Editing a minibinder against a Bacteroidales protein tyrosine phosphatase

The starting design is a 72-residue minibinder that rests two helices against the surface loops of its target, a protein tyrosine phosphatase from Bacteroidales. All structures and outcomes here are computed rather than measured, and real binding may differ.

Target sequence: MDILFVCLGNICRSPAAEAIMKEKLGQLGMAAADVTVDSAGIGSWHEGQLPDRRMRSHGADRGYDISSRARQIRREDFERFDYIFGMDHENMADLRRLARTDEERGKILCAADFMTRHPGYDTVPDPYYCGADGFELALDLIEDACDGIIARLFPDTRPHDTRHNA

Starting binder sequence: PEEGLTPKQRRGARAFELMDRVIAKLASDPATKHRAMRILMKVPMPPTLKPDGEPTAADIAYYEEILRRKLQ

On the binder's first helix, Q9 lies against target E47, A13, F16 and M19 meet target W45, and D20 hydrogen bonds to target Y128 and Y129. On its second helix, K33, H34 and M37 gather around target Y129, R38 touches target E90, and M41 reaches target L8 and W45. Each round edits the best binder so far, called the parent.

Round 1 makes K33R, and the computed effect on binding is flat. Arginine lies against target Y129 as lysine does, so either long, positive side chain seems to serve. Binder K42 also comes near the like charge of target R97. The parent stays.

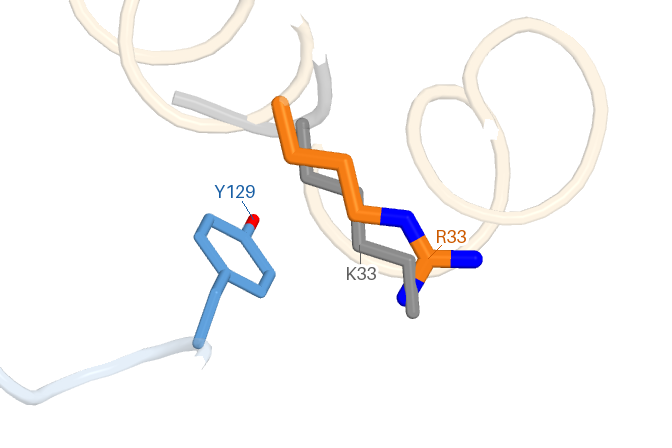
K33R beside target Y129, with the old side chain gray, the new one orange and target residues blue. These views use one predicted model apiece and draw its polar contacts as dashes; the discussion ignores those that don't recur across predictions.

In round 2, after D20F, predicted binding moves downward. Phenylalanine cannot make the aspartate's hydrogen bonds to target Y128 and Y129, and it needs more room. Either could matter, but the variant cannot be placed reliably on the target, so its contacts are unknown. The edit is dropped.

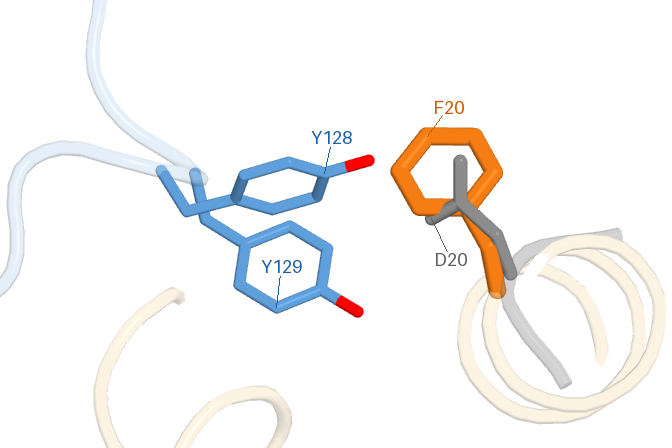
D20F with target Y128 and Y129.

When it comes to Q9Y in round 3, modelled binding gets much worse, and the edit is discarded. No trustworthy arrangement of the complex emerges. A rigid ring may fit poorly where the flexible glutamine lies against target E47.

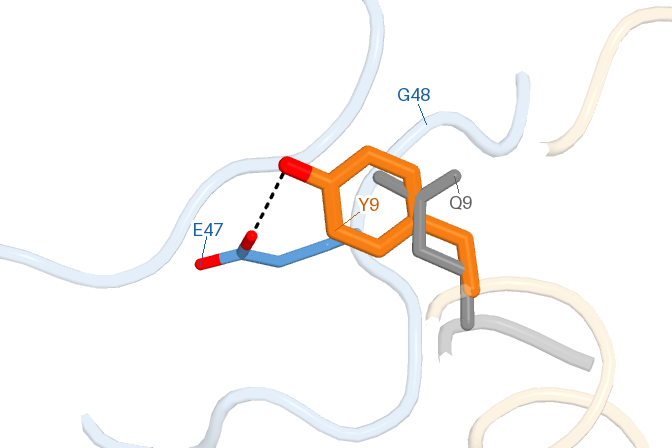
Q9Y with target E47 and G48.

With R38K in round 4, the complex is expected to form about as readily as before. Lysine keeps the contact with target E90 and adds a salt bridge to it. Such pairs often gain little, because both charges must give up some contact with water. The parent keeps R38.

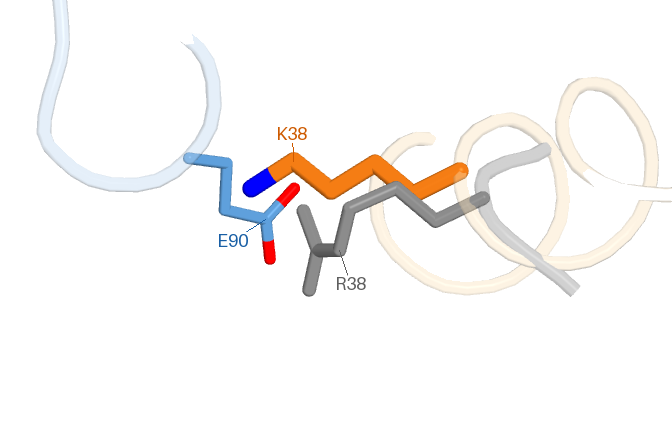
R38K with target E90.

As a result of Q9R in round 5, predicted affinity holds. Arginine rests on target E47 as glutamine does and also pairs with its charge. The position appears to accept a flexible polar chain without rewarding the salt bridge, and Q9 remains.

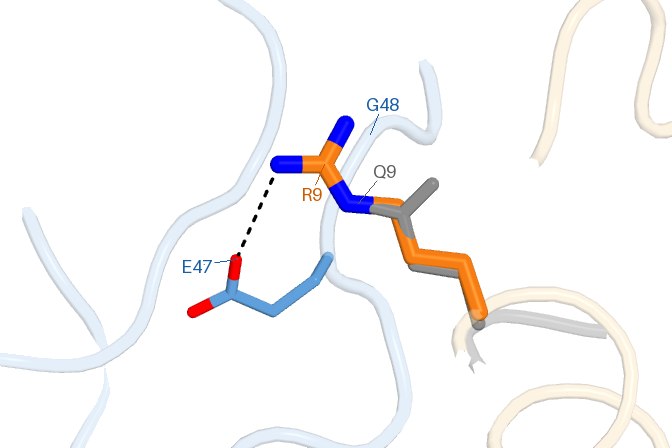
Q9R with target E47 and G48.

Round 6 makes H34N, and the computed effect on binding is positive. Histidine touches target D126 and Y129 and hydrogen bonds to the D126 backbone, whereas asparagine only touches D126. Binder K42 again approaches target R97. These contacts do not explain the gain, though a smaller side chain may sit more easily against this loop. The variant becomes the parent.

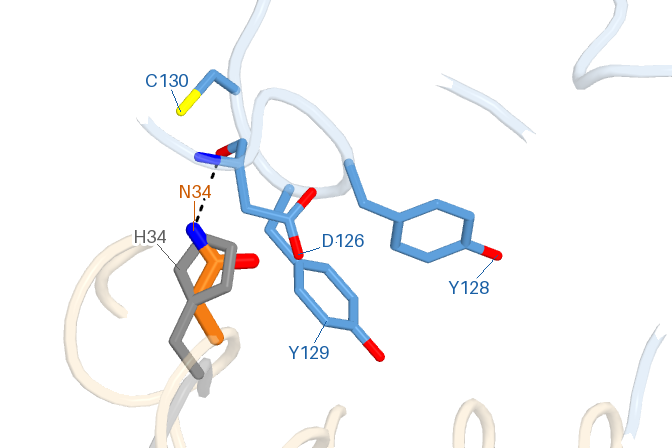
H34N with target D126, Y128, Y129 and C130.

After M37I in round 7, modelled binding moves neither up nor down. Both side chains offer target Y129 a hydrophobic surface, which may be all this second-helix position needs. M37 stays.

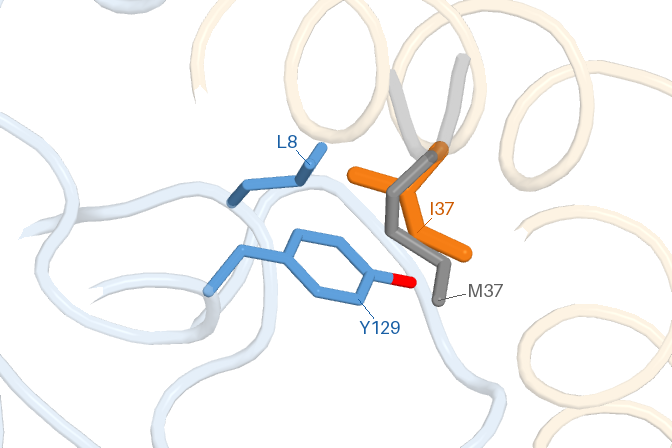
M37I with target L8 and Y129.

Round 8 combines G12N, L26M, P30A and V43I, and predicted binding gets better. On the first helix, N12 settles against target W45, which glycine only grazes, and binder A15 gains contact with it too. On the second, A30 touches target Y129 as proline does. Binder position 26 has no lasting target contact before or after, and loop position 43 still only brushes target W45. Fuller packing around that tryptophan is a plausible cause, but no single edit can take the credit. All four carry forward.

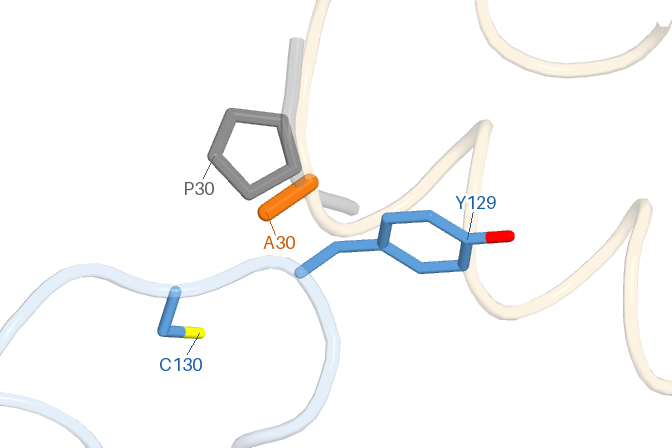
P30A with target Y129 and C130.

If the binder takes I23K, as in round 9, the complex is predicted to form far less readily. The parent's isoleucine, on the first helix, lies against target Y129. The variant has no dependable placement to inspect, but putting a charge into a hydrophobic contact is probably costly. I23 is retained.

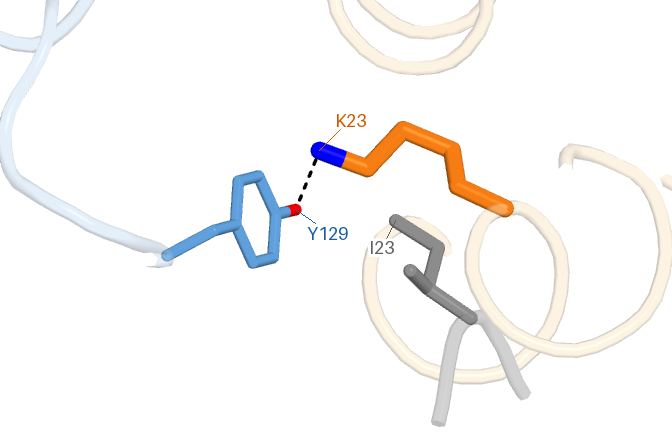
I23K with target Y129.

As a result of M41F in round 10, computed affinity increases. Phenylalanine keeps the methionine's contacts with target L8 and W45, including a backbone hydrogen bond to W45, and also reaches target G9 and G43. Glycines leave the backbone exposed, and a flat ring may fill the space over them well. Although binder D20 loses its hydrogen bond to target Y128, this is the new parent.

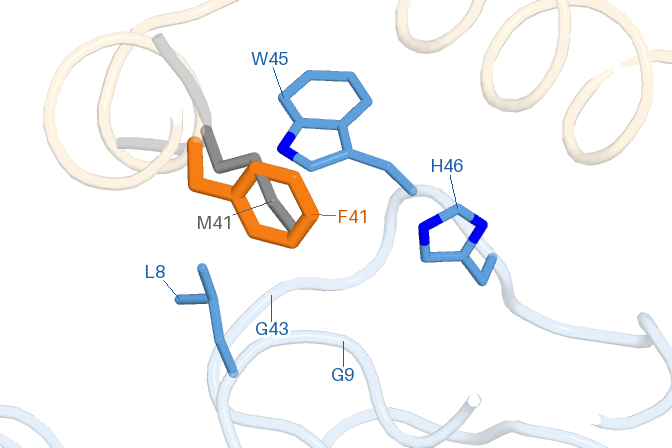
M41F with target L8, G9, G43, W45 and H46.

Round 11 brings N12G, M19K, R38M and F41W together, and the computed effect is strongly negative. Binder G12 and K19 hardly reach target W45, and the hydrogen bond from N12 to the backbone of target S44 disappears. M38 still touches target E90 but lacks the salt bridge that the parent's R38 now makes with target D88. W41 trades target G9, G43 and the backbone hydrogen bond for target I42 and D94. Around target W45, binder A15 and M45 let go while A13 and F16 make contact. This suggests a disturbed fit, but the blame cannot be divided among the edits, and none is kept.

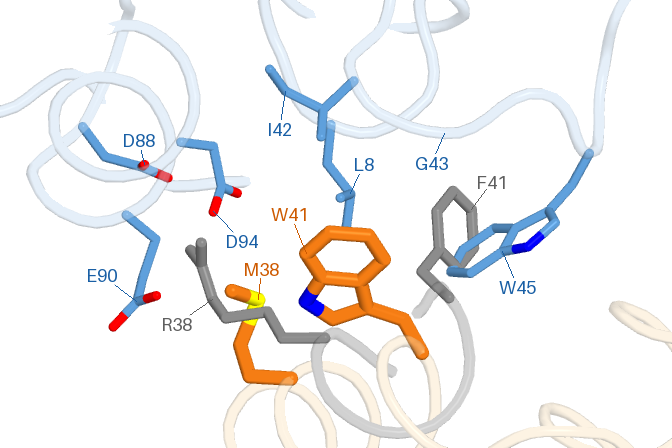
F41W and R38M with target L8, I42, G43, W45, D88, E90 and D94.

After F41I in round 12, predicted binding moves sharply downward. Isoleucine still touches target L8 and W45 but loses G9, G43 and the backbone hydrogen bond. Binder F16 regains target W45 and binder D20 regains target Y128, apparently without compensating. A short, branched chain seems unable to replace the ring, so F41 stays.

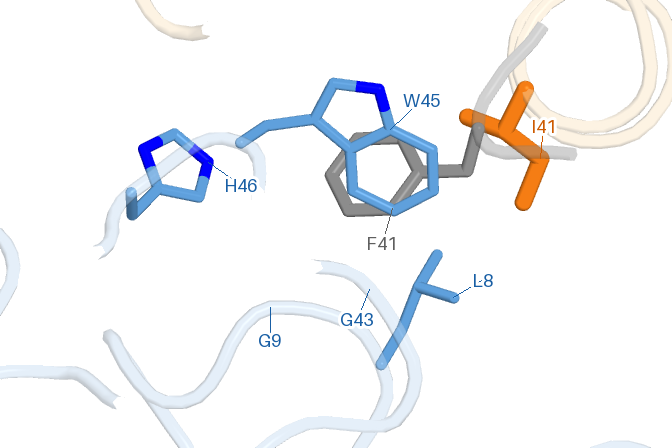
F41I with target L8, G9, G43, W45 and H46.

With F16Y in round 13, modelled binding gets worse. Tyrosine keeps the phenylalanine's contacts with target H46 and Y128 and adds a hydrogen bond to Y128, so the contacts do not account for the loss. Perhaps taking the hydroxyl out of water costs more than the bond returns. The edit is set aside.

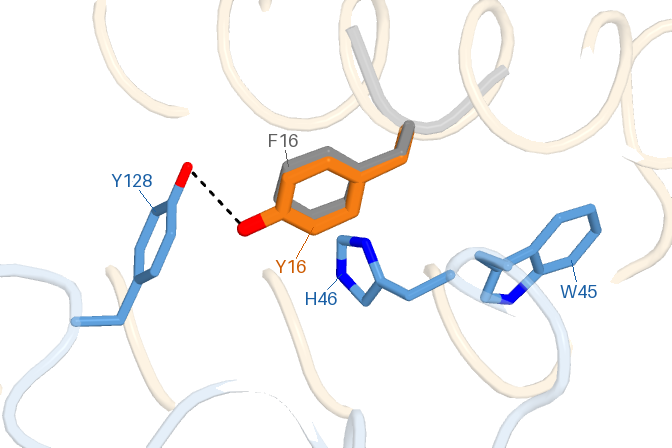
F16Y with target W45, H46 and Y128.

If the binder takes R38Y, as in round 14, the complex is expected to form far less readily. Arginine touches target E90 and pairs with target D88, though it sits near the positive target R13. Tyrosine lies against target L8, D88, E90 and D126 and hydrogen bonds to R13, D88 and D126, while binder N34 and M37 gain contacts too. The richer contacts give no obvious reason for the drop. This largely acidic patch may prefer a flexible positive chain, which would fit the earlier tolerance of lysine. R38 remains.

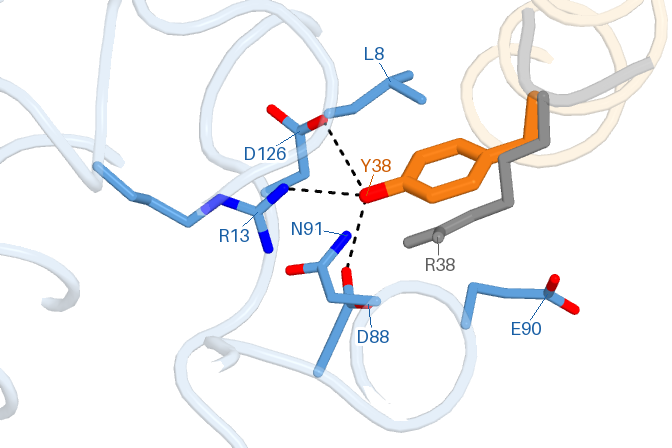
R38Y with target L8, R13, D88, E90, N91 and D126.

As a result of M19L in round 15, predicted affinity decreases steeply. Leucine still touches target W45, but binder F41 loses target G9 and its backbone hydrogen bond to target W45, even as binder F16, N34 and M37 pick up contacts. The branched chain may shift the packing around the tryptophan, so that a mild substitution on one helix unsettles the other. The parent keeps M19.

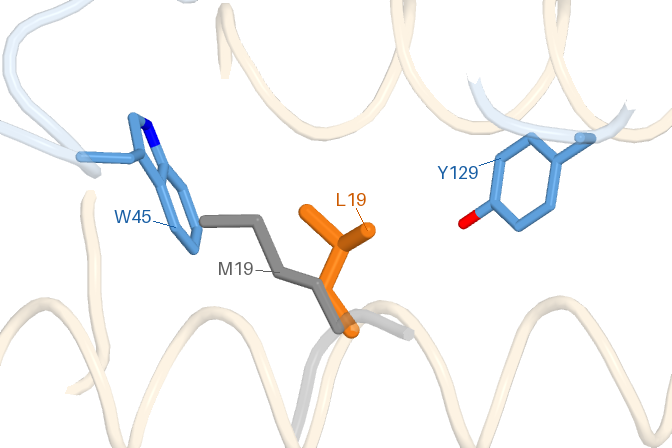
M19L with target W45 and Y129.

Round 16 combines Q9E, N12A, R38K and I39A, and the computed effect on binding is strongly negative. Binder E9 puts a negative charge beside target E47. A12 still touches target W45 but loses the hydrogen bond to target S44, and K38 pairs with target E90 instead of D88. Binder position 39 has no lasting target contact either way, and F41 loses target G43. Since R38K alone is neutral in an earlier parent, charge repulsion and the lost hydrogen bond are likelier causes, though neither is isolated. The parent stands.

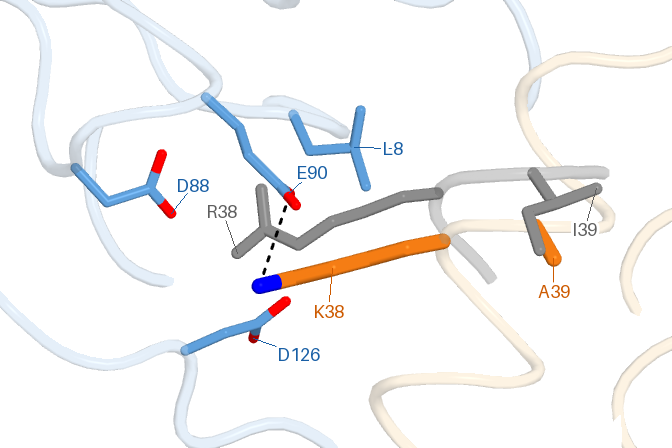
R38K and I39A with target L8, D88, E90 and D126.

The best design overall is the parent from round 10, carrying G12N, L26M, P30A, H34N, M41F and V43I. It is predicted to bind far better than the start, with a confidently modelled interface.

Final binder sequence: PEEGLTPKQRRNARAFELMDRVIAKMASDAATKNRAMRILFKIPMPPTLKPDGEPTAADIAYYEEILRRKLQ

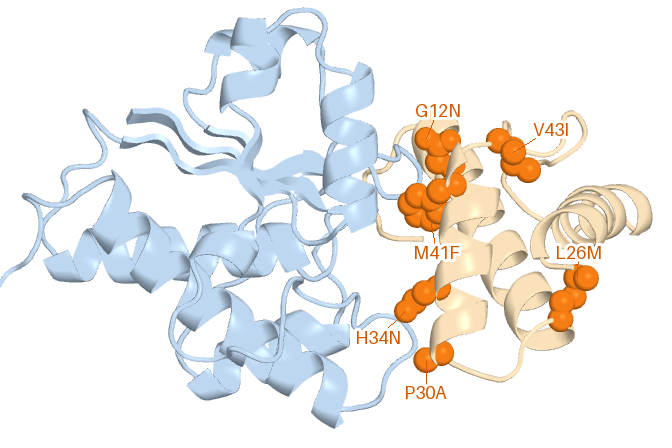
The whole final complex, with the target pale blue, the binder pale orange and side chains that differ from the start as orange spheres.

The predictions favor a binder that fits closely around target W45 and Y129. At W45, they favor phenylalanine at binder position 41, reaching over target G9 and G43, and unbranched methionine at 19. Asparagine at 12 fits there too, though it is only tested alongside other edits. At target Y129 and its neighbors, they favor hydrophobic side chains at binder positions 23 and 37, hydrogen-bonding aspartate at 20, phenylalanine over tyrosine at 16, and asparagine over histidine at 34. Facing the target's acidic residues, they favor a flexible positive chain at binder position 38 and glutamine or arginine at 9.

They disfavor the aromatic replacements tried at binder positions 9, 20 and 38, lysine at 23, leucine at 19 and isoleucine at 41. An added salt bridge or hydrogen bond does not by itself improve predicted binding here, and the fit of each side chain appears to matter more.